The starting design was a 90-residue minibinder, modelled against an archaeal protein annotated as containing a putative pyridoxamine 5'-phosphate oxidase domain.

Target sequence: MATSEIILEEAPYLNLTTKGRRTGLSRTVELWFAFEDGKLFFLAHENSNWWKDLGKTPRVEIEVGEILFEGTGNLIQEQLEHVFNLFRRKYGDDQVSRWYGGHRSNRRVVAVELGKVLGKRPSEKMRPIELAA

Starting binder sequence: MSEEEKKKLKKIIKKQMKKFRKKVKKMIEKMGGKVPEKVLKKIEEMQDKLEKELMELVEEGLGIPPPYAPPISIDDVEQDVEYLLHEVKQ

Here is the predicted structure of the unmutated complex.
Amino acid sequence: MATSEIILEEAPYLNLTTKGRRTGLSRTVELWFAFEDGKLFFLAHENSNWWKDLGKTPRVEIEVGEILFEGTGNLIQEQLEHVFNLFRRKYGDDQVSRWYGGHRSNRRVVAVELGKVLGKRPSEKMRPIELAA
Amino acid sequence: MSEEEKKKLKKIIKKQMKKFRKKVKKMIEKMGGKVPEKVLKKIEEMQDKLEKELMELVEEGLGIPPPYAPPISIDDVEQDVEYLLHEVKQ
Repeated sequence: MATSEIILEEAPYLNLTTKGRRTGLSRTVELWFAFEDGKLFFLAHENSNWWKDLGKTPRVEIEVGEILFEGTGNLIQEQLEHVFNLFRRKYGDDQVSRWYGGHRSNRRVVAVELGKVLGKRPSEKMRPIELAA
Repeated sequence: MSEEEKKKLKKIIKKQMKKFRKKVKKMIEKMGGKVPEKVLKKIEEMQDKLEKELMELVEEGLGIPPPYAPPISIDDVEQDVEYLLHEVKQ
């Protein structure tokens, strides 16, 4: 298991940078995510801008554990239940219900395939995932 | 959650919203007075709705949401305002 995979499995959140679909300006958001089989998965609120921006410009940047990755995003709505299960395992049923528990149809499911590493820093200790509750 | 904790969190939200409203005002000022009244009212409604929703989460005992999970966030409303002003500019 590569060192980057350990960081991806354990980090509680990441920064996603997208290109604004109308302005062309970069915007960075902090997101919960799940990691499985070399892919990152996200549950975007349907009203958020970042998944719409990603739909127009699929090439994105991911920063996690002070590692910067190139990524390519896709909408994968058919995997909604699977990705919710990934989130429940990572963050706990209570936290997912609290913050994501509205209508499931309000969530847009995005996968990001990671590409090359664009940069690194000497890492500090990996932070544990914050416990739900 | 105690009433004291709720009051404390509500003060934090008010400070965040005050800072955000100032930022939006500057964005509008950069438009040089060219923003239609209808758009100004919509932007004000968006800010009011955001504040109300954040306050409701605290009142319900959920607390201040993490920046990455809620159905509505300051960052998304800011970008929505940016998009509206960009459309006016066009």

The binder sat on the target through a proline-rich loop and its third helix. In the loop, P65, P66 and A69 lay against target W99, with A69 also reaching target Y100, while Y68 rested on target Y13, L31 and W32. The helix made a more polar interface. Its D76, Q79, D80 and Y83 formed hydrogen bonds around target N49 and D53, E78 and E82 paired with target R27, and H86 and E87 engaged target R22. All structures here, and every gain, loss or tie in binding, were computed rather than measured.

P65I+E82K was predicted to make the binder far less potent than the starting design. No reliable pose emerged, so the cause could only be inferred. Binder P65 had rested on target W99, and lysine at 82 put a positive charge where glutamate had paired with target R27. Either could have hurt, and the start remained the running best.

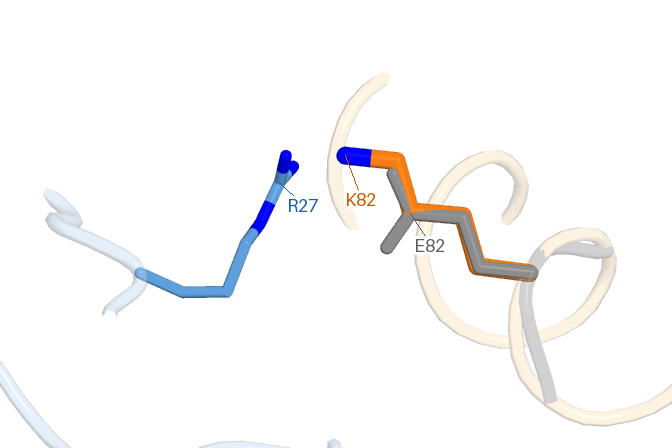
E82K near target R27, with the mutant overlaid on the earlier pose; close-ups show the old side chain in gray, the new in orange and target residues in blue. Each close-up shows one of several predicted models, with close polar atoms joined by dashes; some don't hold up in repeat predictions, and the text doesn't count them.

The D76N+Y83V mutant bound worse in the prediction and was dropped. Binder D76 had hydrogen-bonded to target N49, while Y83 had spanned the target's R21–T23 loop and bonded to target D53. Valine lacks that reach and the hydroxyl, but with two mutations and an uncertain pose, neither could be singled out.

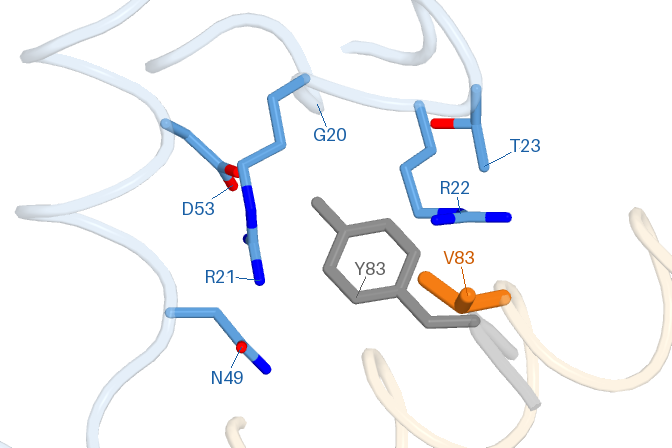
Y83V with target G20 to T23, N49 and D53.

For predicted binding, Y68E+E87F was very harmful. It traded a ring lying on target Y13, L31 and W32 for a charge, and removed the acid paired with target R22. Both losses were plausible causes, although the mutant could not be placed confidently. It was discarded.

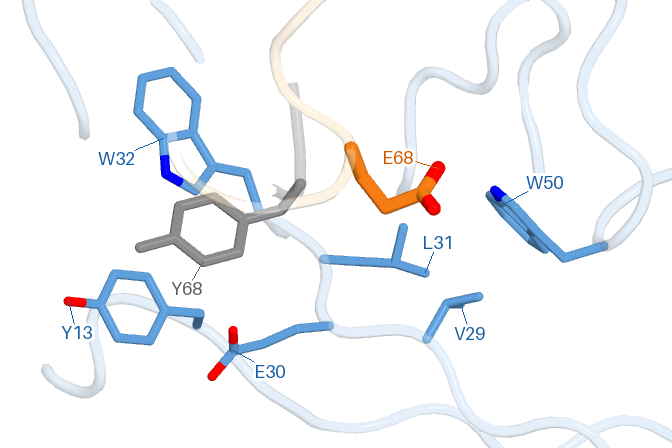
Y68E overlaid on the earlier pose, with target Y13, V29 to W32 and W50.

Relative to the running best, D80T+E87I made a much poorer binder in the model and was rejected. Again there was no dependable pose. Threonine may have been too short to keep position 80's hydrogen bond to target N49, and isoleucine could not form a salt bridge with target R22.

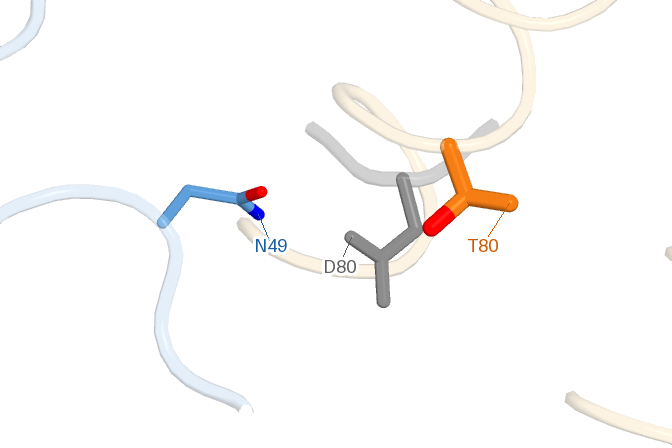
D80T overlaid on the earlier pose, with target N49.

One would have expected the H86F mutant to bind just as tightly as the running best. Phenylalanine gave up histidine's hydrogen bond to the backbone of target R22 but still lay against target R22 and T23, suggesting that the bond was dispensable. The running best stayed unchanged.

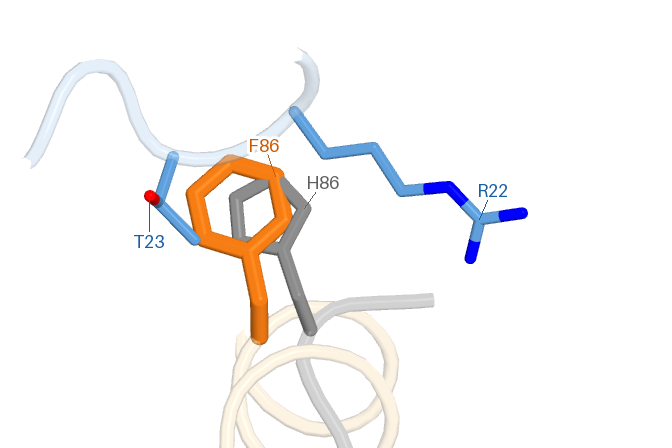
H86F with target R22 and T23.

G32E+P70G was predicted to render the binder more potent, and became the running best. Binder position 32 had no persistent target contact before or after. P70 had grazed target R107, and glycine also brushed target W99, while binder Y83 stopped packing against target R21. Glycine may have let the loop settle differently, but the contacts did not explain the gain.

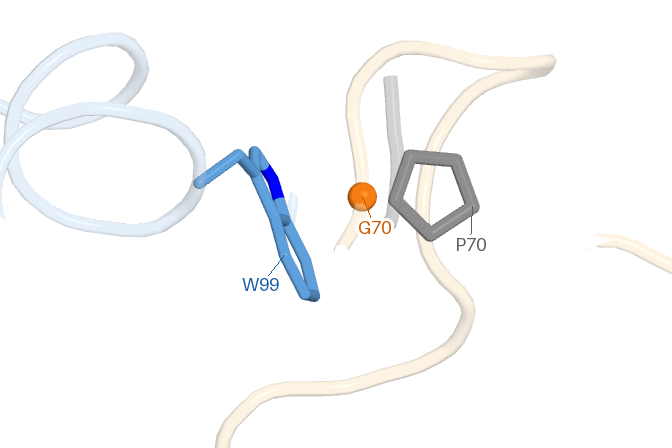
P70G with target W99.

The Y68N+D80N mutant bound far better in the prediction and was carried forward. In the running best, Y68 had lain on target V29 and L31. Asparagine kept the V29 contact and added a hydrogen bond to the backbone of target E30, and binder D75 also settled against V29. N80 bonded to target N49 as aspartate had. A short amide suits an exposed strand backbone, though removing the charge at 80 may have helped too.

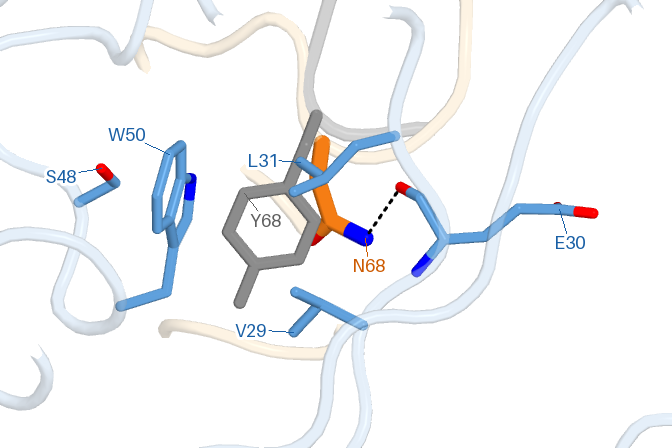
Y68N with target V29 to L31, S48 and W50.

For computed binding, Y83E was inconsequential, and tyrosine was retained. Glutamate lost the hydrogen bonds to target D53 and the backbone of target R21 but formed a salt bridge with target R22. Binder H86 and E87 lost their own polar links to that arginine. The new charge pair perhaps offset these losses.

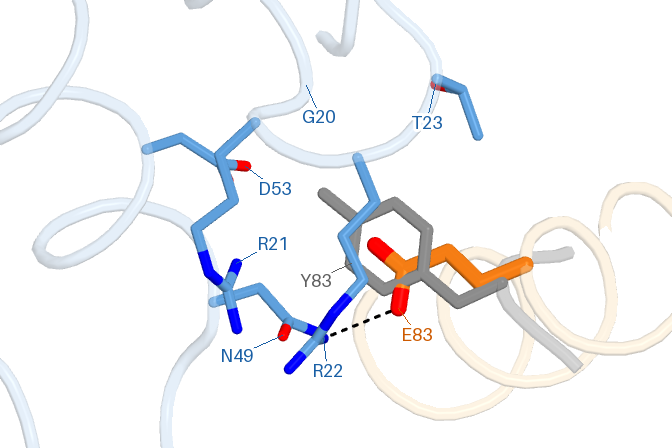
Y83E with target G20 to T23, N49 and D53.

N68E+Y83R made a far poorer predicted binder and was set aside. Its pose was unresolved. Glutamate could not donate a side-chain hydrogen bond to the backbone of target E30, and arginine at 83 would have brought positive charge near target R21 and R22. Their separate effects remained unknown.

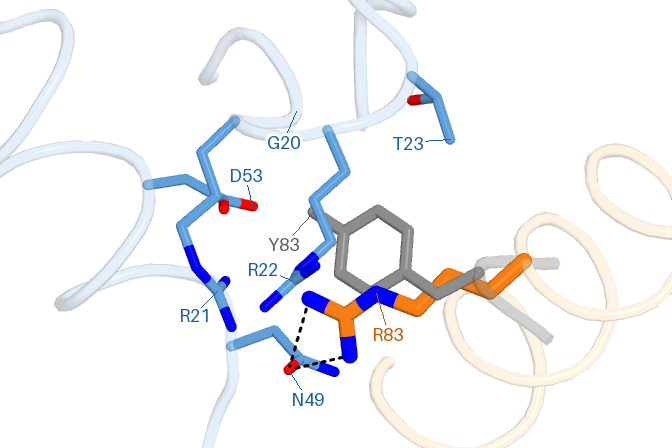
Y83R with target G20 to T23, N49 and D53.

One would have expected A69P to bind much more weakly than the running best. Proline kept the backbone hydrogen bond to target R107 but lost alanine's packing on target Y100, and binder N68 came away from target V29. The ring probably forced an unsuitable shape on this stretch of loop, so alanine stayed.

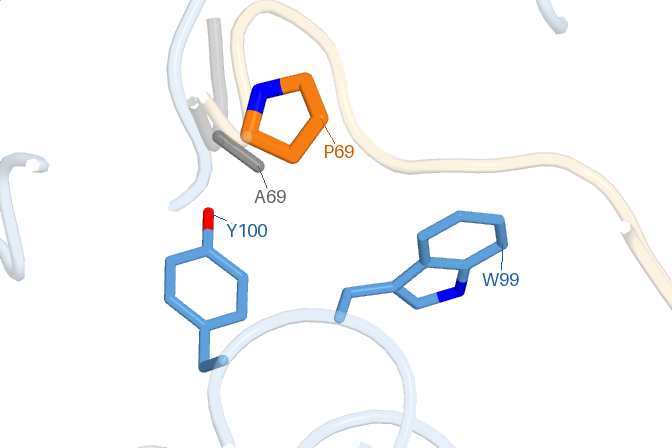
A69P with target W99 and Y100.

V81A+H86F left the binder about equally potent by prediction and was not adopted. Position 81 made no lasting target contact with either side chain. Phenylalanine at 86 again lost the bond to target R22 while staying on target T23. Elsewhere, binder L57 gained contact with target W99, without a net benefit.

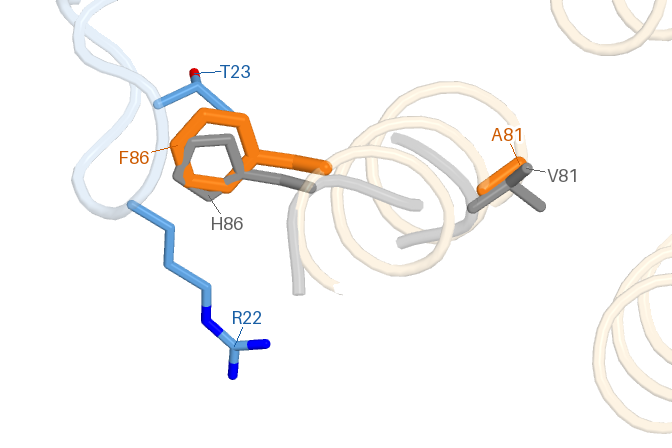
H86F and V81A with target R22 and T23.

The I64L mutant bound about the same in the model. Both isomers only skimmed target W99, so moving the side-chain branch apparently mattered little. Isoleucine was kept.

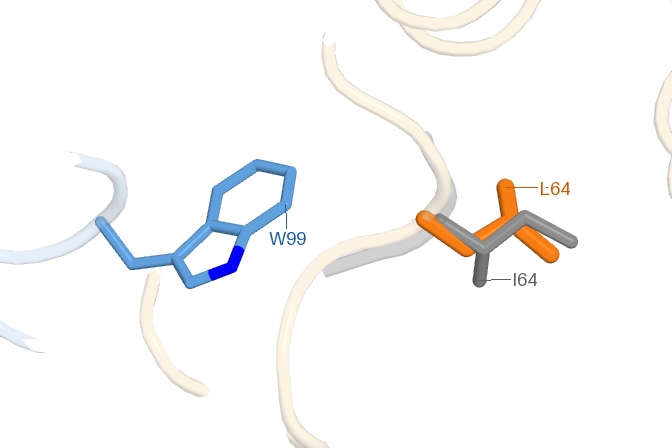
I64L with target W99.

For predicted binding, L62A+D76E was very harmful and was rejected. Alanine still contacted target R98 and W99, and glutamate still engaged target S48 and N49. However, the pose shifted, and binder Q16 gained a hydrogen bond to the backbone of target I129. A shorter side chain at one site and a longer one at the other may have preserved the contacts at the cost of overall fit.

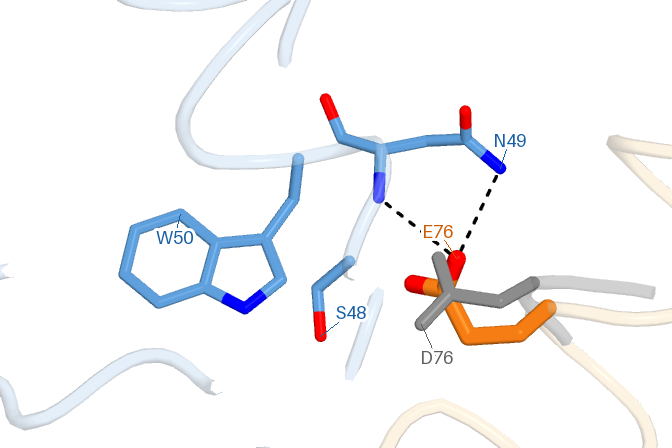
D76E with target S48, N49 and W50.

Relative to the running best, N80I made a far poorer binder in the calculation. Isoleucine could not replace the hydrogen bond to target N49 and scarcely reached it. Binder D76 also lost a bond to N49, and Y83 lost its bonds to target R21 and D53. This single mutation suggested that position 80 supported a wider polar network, and asparagine stayed.

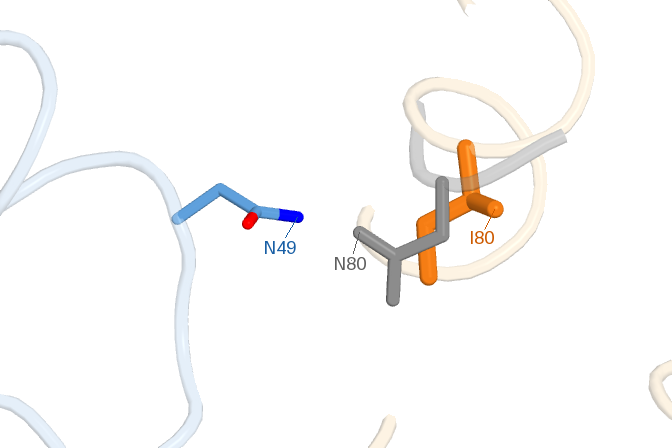
N80I with target N49.

One would have expected L62I+P66G to bind far more weakly. Isoleucine kept the backbone bond to target R98 but no longer packed on target W99. Glycine lost proline's contact with target W32 and only grazed W99. New contacts from binder P67 to target W32 and from Q79 to target N49 apparently could not compensate, and the mutant was dropped.

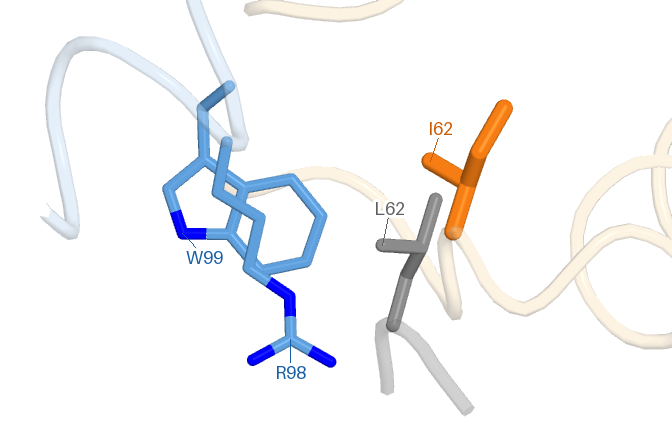
L62I with target R98 and W99.

G61Y+I64L was predicted to render the binder much less potent and was discarded. Tyrosine, like glycine, hardly touched target R98, and L64 only brushed target W99 and L131. Binder L62, however, lost its backbone bond to R98. Since I64L alone had been neutral, G61Y was the likelier cause, perhaps because the loop needed a backbone shape that favors glycine.

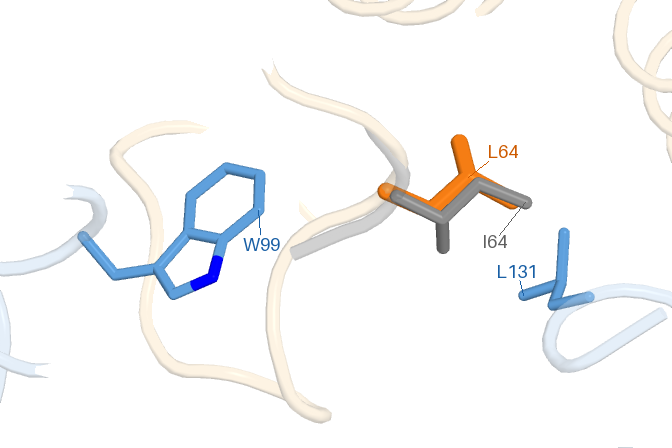
I64L with target W99 and L131.

The P66Y+Q79T mutant bound far worse in the prediction and was not kept. Tyrosine stayed on target W32 but exchanged target W99 for L131. Threonine still lay against target R27 and N49, but bonded to R27 instead of target D53. Binder E82 and H86 gained packing on target T23 and R22, respectively, so the contacts lost seemed to matter more than those added.

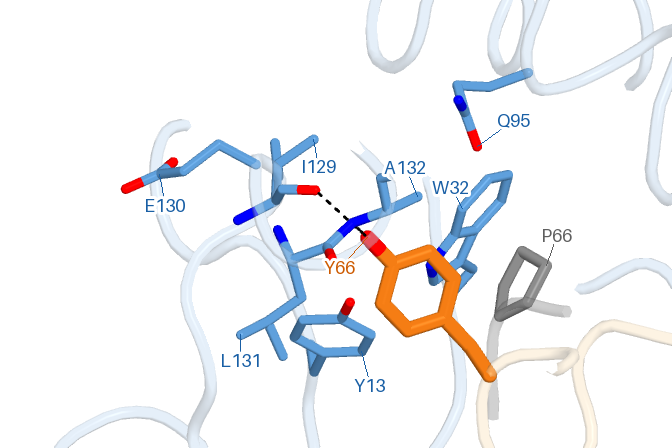
P66Y with target Y13, W32, Q95 and I129 to A132.

For modelled binding, D75H+N80W was very harmful, and the running best stood. Binder D75 had rested on target V29, and N80 had bonded to target N49. No trustworthy pose was found. Tryptophan may have crowded the polar site around N49, though histidine could also have contributed.

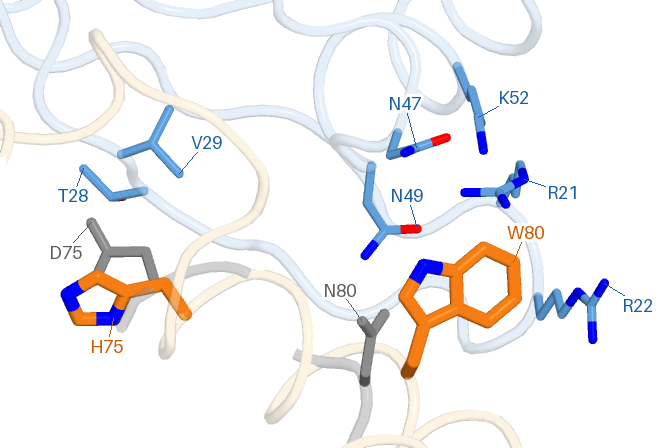
N80W and D75H with target R21, R22, T28, V29, N47, N49 and K52.

Relative to the running best, E53Y made a better predicted binder and was carried forward. This position, in the binder's second helix, had no stable target contact with either residue. Elsewhere, the backbone of binder P71 gained a hydrogen bond to target N47, and Q79 gained one to target N49. The benefit was presumably indirect, and the contacts did not show how it arose.

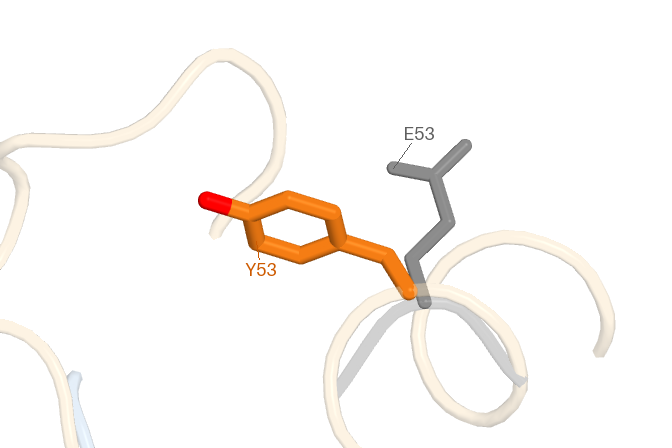
E53Y, with no target residue close enough to draw.

The overall best design thus carried G32E+E53Y+Y68N+P70G+D80N. It was predicted to bind far better than the start, with a confidently modelled interface.

Final binder sequence: MSEEEKKKLKKIIKKQMKKFRKKVKKMIEKMEGKVPEKVLKKIEEMQDKLEKYLMELVEEGLGIPPPNAGPISIDDVEQNVEYLLHEVKQ

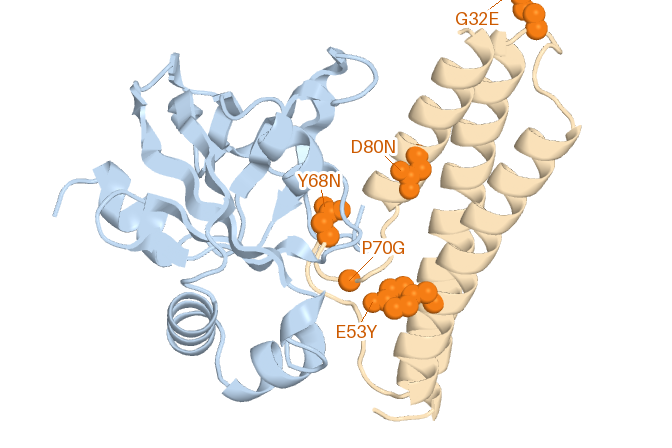
The final complex, with the target in pale blue, the binder in pale orange and side chains that differ from the start as orange spheres.

Against this target, the predictions favored a closely fitted loop beside a polar helix. In the binder's loop, that meant leucine at 62 and prolines at 65 and 66 against target W99, and a small alanine at 69 against target Y100. Asparagine at 68, bonding to the backbone of target E30, was part of the largest gain. Proline at 69 was disfavored, as probably was bulk at 61.

Along the binder's helix, the predictions favored D76, Q79 and N80 as hydrogen-bonding partners around target N49 and D53, and retained acids at 78, 82 and 87 facing target R27 and R22. Position 83 accepted tyrosine or glutamate, 86 histidine or phenylalanine, and loop position 64 isoleucine or leucine. The clearest thing to avoid on the helix was a hydrophobic side chain at 80. Positive charges facing the target's arginines also looked unpromising, although they appeared only in double mutants.